# Design review: a minibinder for methionine–tRNA ligase

Target sequence: MKPPITYDDFAKIDLRIATILAAREHPNADKLIILEIDVGDARKQIVAGIRSHYTAEQLVGRQIVVVNNLEEAMLRGEQSQGMLLAASDDRGIVLLGPDRNCQVGSVVK

Starting binder sequence: SSFNFRNPYLKKTFRTALDELEKEGYLEGGRREEAERLVEEKLESEDDSIGQSIEAIYQAADEVIEELKSQ

In silico complex, binder last:
């Protein structure tokens, strides 16, 4: 179990609602998919390990929760400028998103 | 020594990532076992992480390959 954190620790995380604008399979990694997302004031690319559970067609237009202030990374040669949130259990990976559509870029807290 | 993944899906991802690197030629000359060990060490050194993830596995694999290239 991870140790407790303060509210100030949580408040450092910039959580936003983003809309997936485009999705494509990662050219070099079977488990990764590349997403172009709209975070309200910017468009970003993220790389996510949800390819075995979602097709590109299922993803375009979908709203998701993202960590907007994560340090950039390269994953098998593709830039990732954030991280989506998902749950996982014995059946697989399930994306987190709003239960109703909301304005893109909305703050999640 | 044996590293334990939190679930079998992550173990499959680990194998898949290394298989892909081997097919691309990054693990020639018997480097596969060394790469596996180094990736496992990176994932294990993540202190008590319940958040082992597909992204973390691929990131660790990329880091190991860059380290091996510098040899």

The target was methionine–tRNA ligase from the PVC group, possibly a single domain of the enzyme. Its site comprised strand residues V47, A48, M74 and L75, and loop residues K2, N28 to L32, G49, S52, H53 and R76. The 71-residue binder began without a reliable placement on it.

Every structure and binding effect described here was computed, and none was measured. All edits were to the binder, each step starting from the running best.

## Step 1: D62H

Binding-wise, the D62H variant was predicted to be impaired. The edit exchanged an acid in helix 3 for an imidazole ring. Neither version docked convincingly, so no contact could explain the decline, and the starting design stayed.

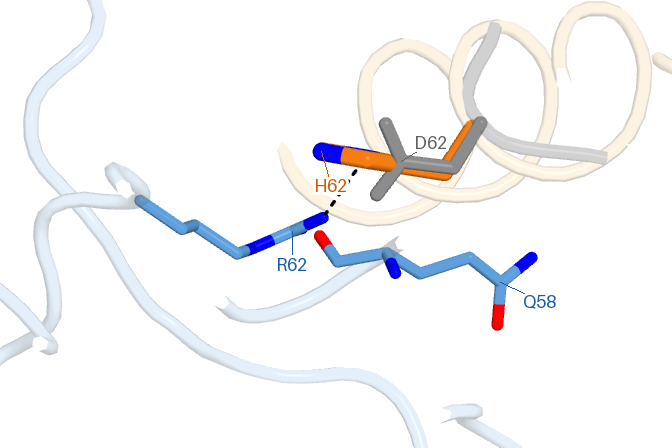
D62H with target Q58 and R62, the old binder laid onto the new pose; in the close-ups, the old side chain is gray, the new one orange and target residues blue. Dashes in these pictures mark polar contacts in a single prediction; only those that persist from model to model count as bonds in the text.

## Step 2: E20N and D62E

Our model suggested that E20N with D62E hindered recognition of the target. One edit neutralized an acid in helix 1, and the other lengthened one in helix 3. The placement remained uncertain, leaving the cause open, and both were dropped.

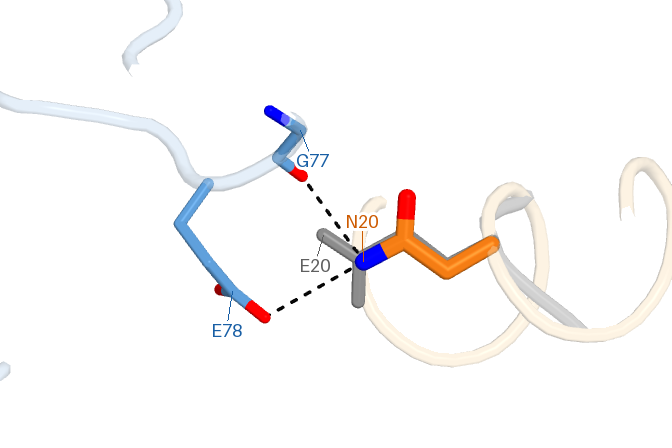
E20N with target G77 and E78, the old binder laid onto the new pose.

## Step 3: Y9K and E55R

Y9K with E55R left the binder's predicted hold about as it was. Contacts could now be described: K9 in helix 1 grazed target R91 and G92, while R55 in helix 3 lay against target L75 and M83. Arginine's long stem can cover such nonpolar side chains, but the pair brought no clear gain and was not kept.

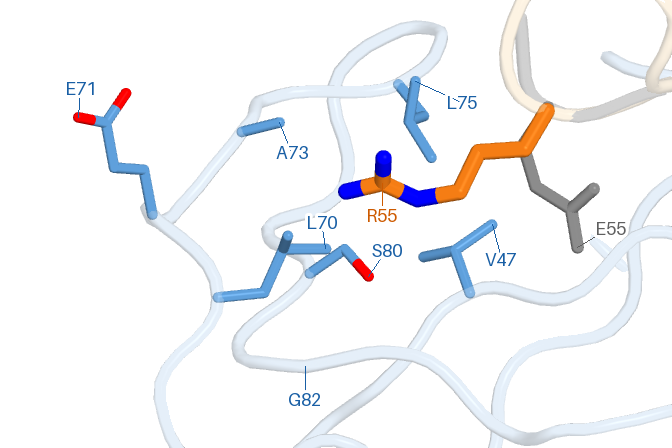
E55R with target V47, L70, E71, A73, L75, S80 and G82.

## Step 4: Y9Q and A17Y

The Y9Q and A17Y variant was computed to bind less well. Helix 1 traded a ring for an amide at one position and gained a bulky ring at another. With no dependable pose before or after, the cause was unclear, and the starting design remained the running best.

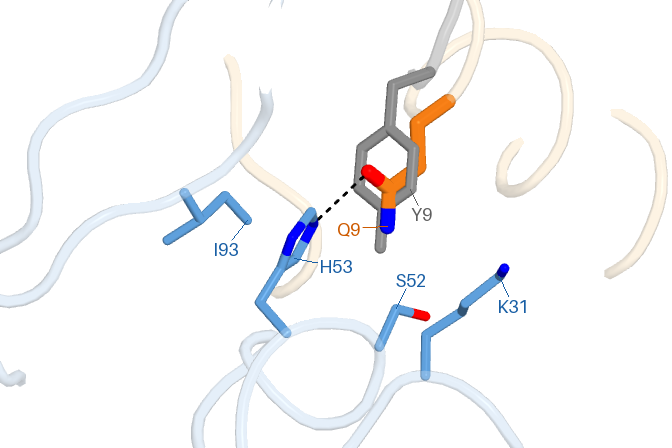
Y9Q with target K31, S52, H53 and I93.

## Step 5: Y9E

The model indicated that Y9E enhanced recognition of the target. The binder now settled into a definite pose, with E9 in helix 1 resting against target H53 and hydrogen-bonding to it. A carboxylate is a good acceptor for a histidine NH, so this bond may have helped fix the orientation. As the only edit, Y9E earned the credit and entered the running best.

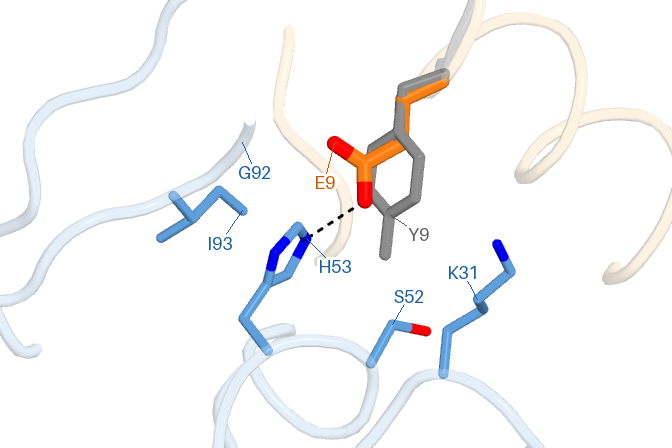
Y9E with target K31, S52, H53, G92 and I93.

## Step 6: Q59F and D62Y

Q59F with D62Y left the predicted hold much looser. In helix 3, Q59 had leaned on target L75, while D62 had lain against target R76, forming a salt bridge and a hydrogen bond to its backbone. With two aromatic rings there, the pose became uncertain. Lost charge pairing or crowding could have been responsible, and neither edit was retained.

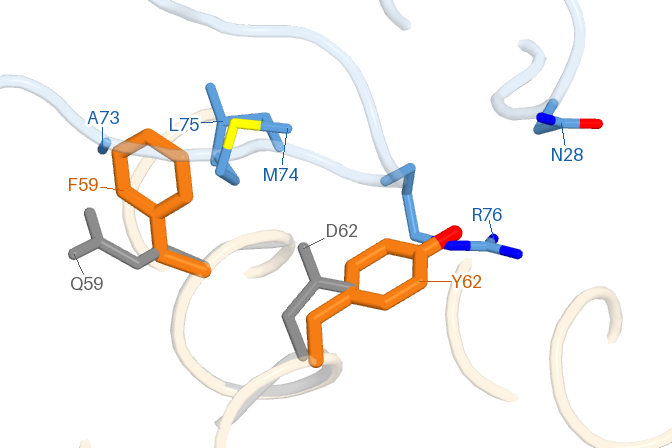
Q59F and D62Y with target N28, A73, M74, L75 and R76, the variant laid onto the earlier design's pose.

## Step 7: K12H and D62N

In predicted binding, the K12H and D62N variant was impaired. K12 in helix 1 had only brushed target K31, whereas D62 had been closely engaged with target R76. Asparagine keeps aspartate's size but cannot form a salt bridge, a plausible reason why the variant lacked a firm placement. K12H may also have contributed, and both were discarded.

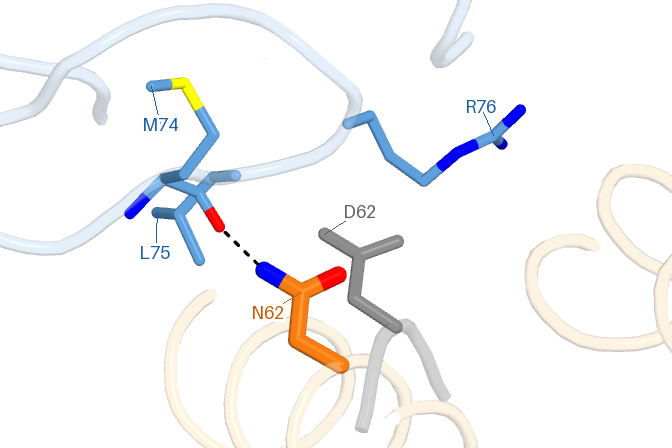
D62N with target M74, L75 and R76.

## Step 8: L21Y and Y58F

Our model suggested that L21Y with Y58F hindered recognition. L21 in helix 1 had touched target R76, and Y58 in helix 3 had nestled among target A29, K31, L32 and R76. The variant could not be placed with confidence. Either added bulk at 21 or the missing hydroxyl at 58 might have unsettled it, and the running best stood.

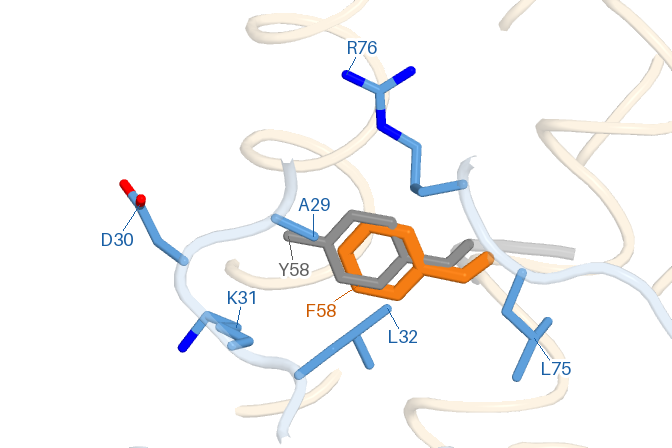
Y58F with target A29, D30, K31, L32, L75 and R76.

## Step 9: E9Y and Y58F

E9Y with Y58F loosened the modelled hold sharply. The pair removed the carboxylate that had bonded to target H53, along with the hydroxyl of the binder's Y58, and no trustworthy pose remained. Since Y9E had helped by itself, reversing it probably accounted for part of the loss. Both edits were set aside.

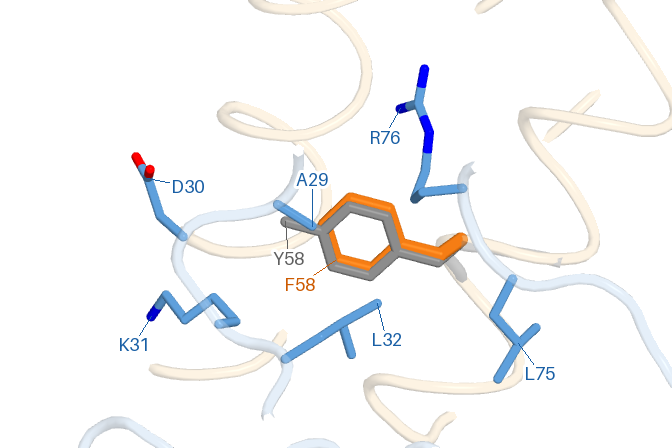
Y58F with target A29, D30, K31, L32, L75 and R76.

## Step 10: E9K and E20D

Binding-wise, the E9K and E20D variant was expected to be impaired. E20 had touched target A29, hydrogen-bonded to the backbone of target D30 despite their like charges, and formed a salt bridge with target R76. Aspartate may have been too short to span these partners, while lysine at 9 could not accept a hydrogen bond from target H53. The docking became doubtful, and the pair was dropped.

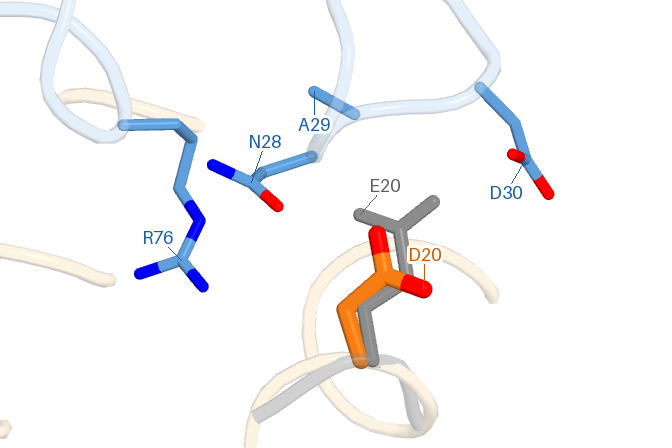
E20D with target N28, A29, D30 and R76.

## Step 11: N7D and D62Y

The model indicated that N7D with D62Y greatly hindered recognition. N7, in a binder loop, had made no lasting target contact, whereas D62 had been paired with target R76. The pose was again uncertain. The large loss shared with step 6 cast suspicion on D62Y, although neither step isolated it, and the running best was unchanged.

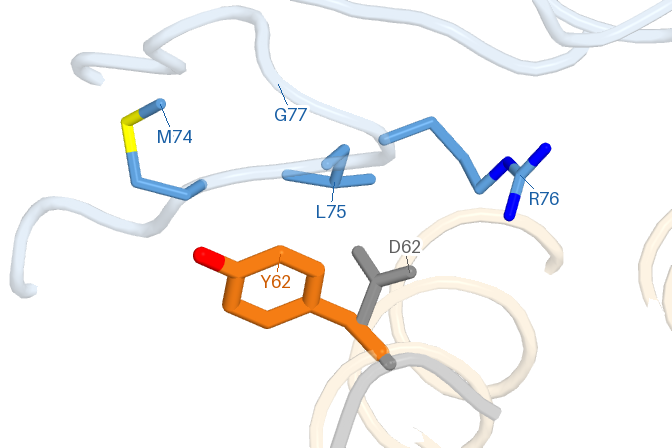
D62Y with target M74, L75, R76 and G77.

## Step 12: E24F and E55G

E24F with E55G left the computed hold looser. E24 in helix 1 had formed a salt bridge with target R76. E55 had lain across target A48 and L75 and hydrogen-bonded to the backbone of target G49. Neither replacement could make those polar bonds, and glycine also tends to destabilize helices. The variant had no clear placement and was not kept.

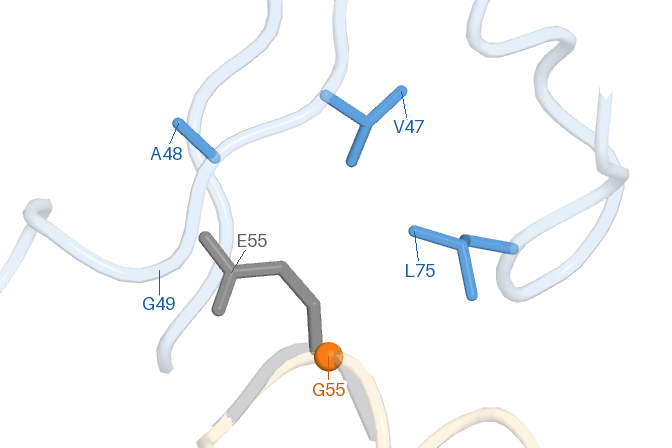
E55G with target V47, A48, G49 and L75.

## Step 13: T16S and D62S

Predicted binding of the T16S and D62S variant was severely impaired. T16 in helix 1 had made only glancing contact with target D30 and K31. Serine at 62 lacked the charge and reach with which aspartate had engaged target R76, making it the likelier, though unproven, cause. No convincing pose survived, and both edits were dropped.

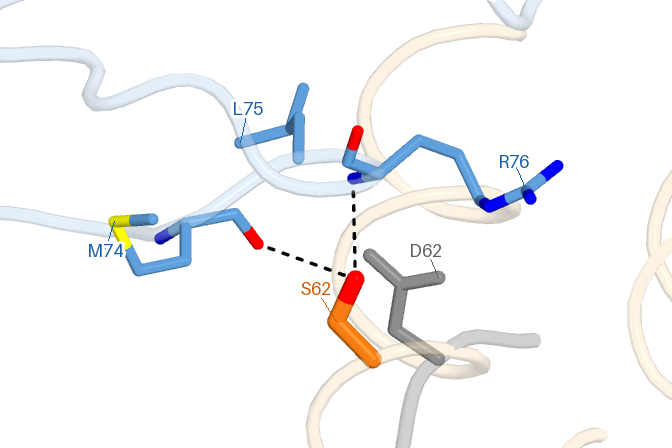
D62S with target M74, L75 and R76.

## Step 14: L21F and E55I

Our model suggested that L21F with E55I hindered recognition. Phenylalanine added bulk where L21 had met target R76. Isoleucine might have suited target A48 and L75, but its side chain could not replace E55's hydrogen bond to the target G49 backbone. The placement became unreliable, so these explanations stayed tentative, and the running best stood.

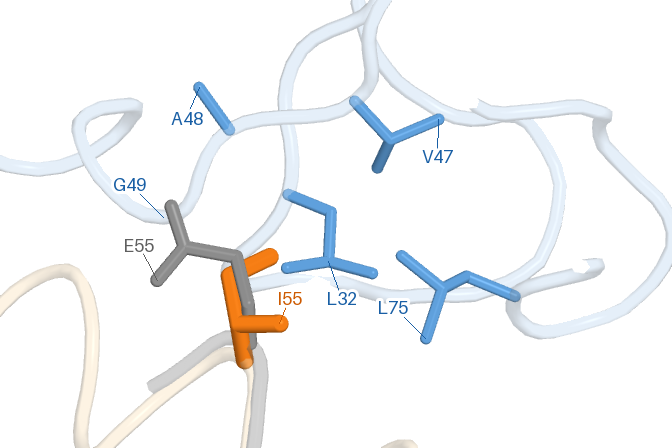
E55I with target L32, V47, A48, G49 and L75.

## Step 15: E9L and Y58R

E9L with Y58R left the predicted hold far looser. Leucine offered no acceptor for target H53. Arginine replaced the ring lodged among target A29, K31, L32 and R76, and its positive charge may have been repelled by the two basic residues. The binder no longer docked convincingly, and neither edit went forward.

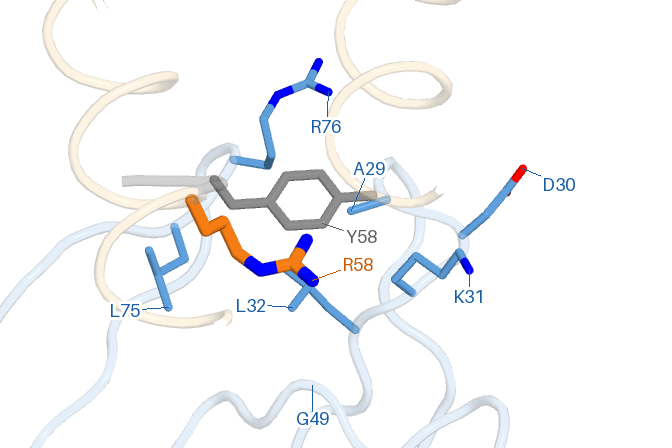
Y58R with target A29, D30, K31, L32, G49, L75 and R76, the variant laid onto the earlier design's pose.

## Step 16: K12E and I54V

Binding-wise, the K12E and I54V variant was predicted to be improved. Where K12 had skimmed target K31, E12 lay against it and formed a salt bridge, replacing like charges with opposite ones. In helix 3, I54 had contacted target G49, and the smaller V54 touched both G49 and K31, perhaps by allowing a closer approach.

The gain came even though E24 lost its salt bridge to target R76 and D62 lost its packing against that residue. Both edits joined the running best, their separate shares unknown.

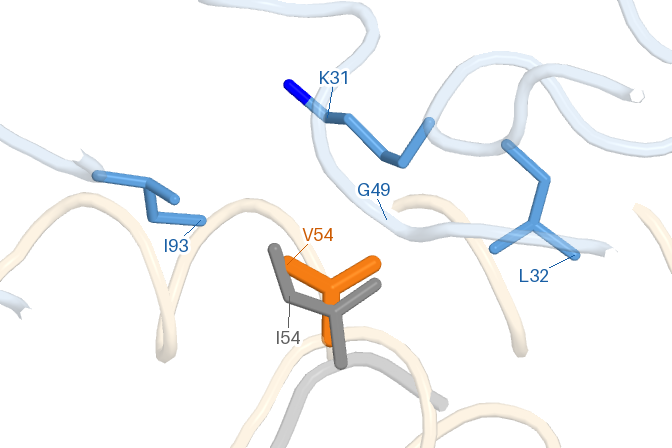
I54V with target K31, L32, G49 and I93.

## Step 17: G29P

The model indicated that G29P had little effect on recognition. Proline restricts the backbone, but neither residue at this binder loop position had a persistent target contact. Elsewhere, Q59 slipped away from target L75 at no evident cost. The edit was not adopted.

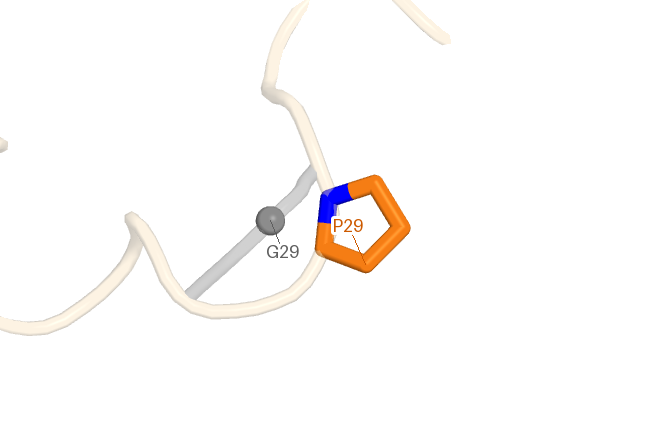
G29P, with no target residue close enough to be drawn.

## Step 18: T16V and E46L

T16V with E46L left the modelled hold tighter. By now T16 rested against target K31, and valine kept that contact with a methyl in place of the hydroxyl, which may have better suited lysine's hydrocarbon stem. Loop position 46 made no steady contact before or after, but the neighbouring binder residue D47 gained a salt bridge with target K2, possibly through a shift in the loop. Both edits were carried forward, with neither tested alone.

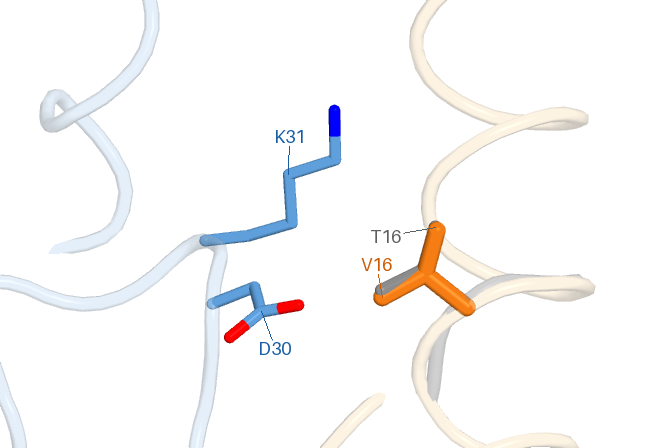
T16V with target D30 and K31.

## Step 19: E40K and S49D

In predicted binding, the E40K and S49D variant was improved. Position 40 in helix 2 had no sustained target contact with either side chain. In the binder's loop, S49 had hydrogen-bonded to target K2, and D49 formed a salt bridge with it instead. That charge pairing was the more direct explanation, though an indirect effect of E40K could not be excluded. Both edits entered the running best.

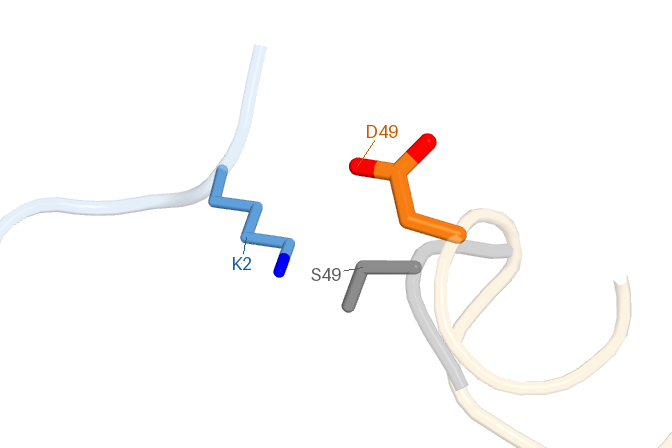
S49D with target K2.

## The resulting design

Overall best sequence: SSFNFRNPELKETFRVALDELEKEGYLEGGRREEAERLVKEKLESLDDDIGQSVEAIYQAADEVIEELKSQ

This design carried Y9E, K12E, T16V, E40K, E46L, S49D and I54V. It was predicted to bind far better than the start, with a confidently modelled interface.

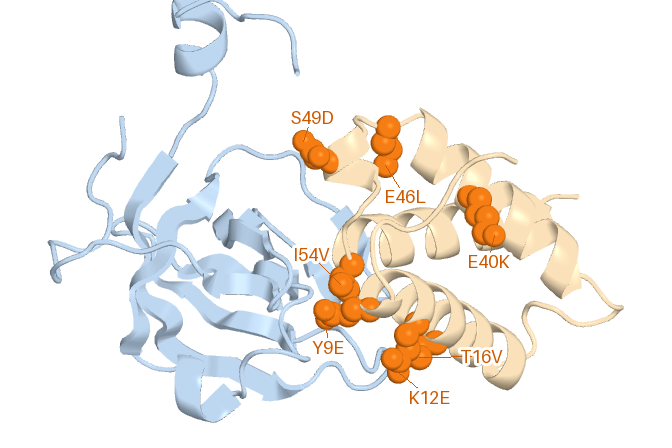
The whole final complex, with the target pale blue, the binder pale orange and side chains that differ from the start as orange spheres.

## What this target wants from a binder

The predictions favored acids facing the site's histidine and basic residues. Binder E9 hydrogen-bonded to target H53 and was the only gain traced to a single edit. E12 paired with target K31, D47 and D49 with target K2, and E20 and D62 with target R76.

They also favored polar side chains able to reach the target's backbone. In the final model, binder E20, E55, Y58 and D62 hydrogen-bonded to the main chain of target D30, G49, K31 and R76, respectively.

Around these bonds, the models favored compact packing and one broad ring. Binder T13, V16 and V54 lay against target K31, L21 against target R76, and Q59 against target L75. Y58 spanned target A29, K31, L32 and R76, while the backbone of binder A17 bonded to target R76.

The predictions argued against giving up E9, replacing D62, shortening or neutralizing E20, making position 55 nonpolar, altering Y58, or adding rings at 17, 21, 24 or 59. Most of these warnings came from paired edits with uncertain poses, so they mark positions to treat cautiously until each is tested alone.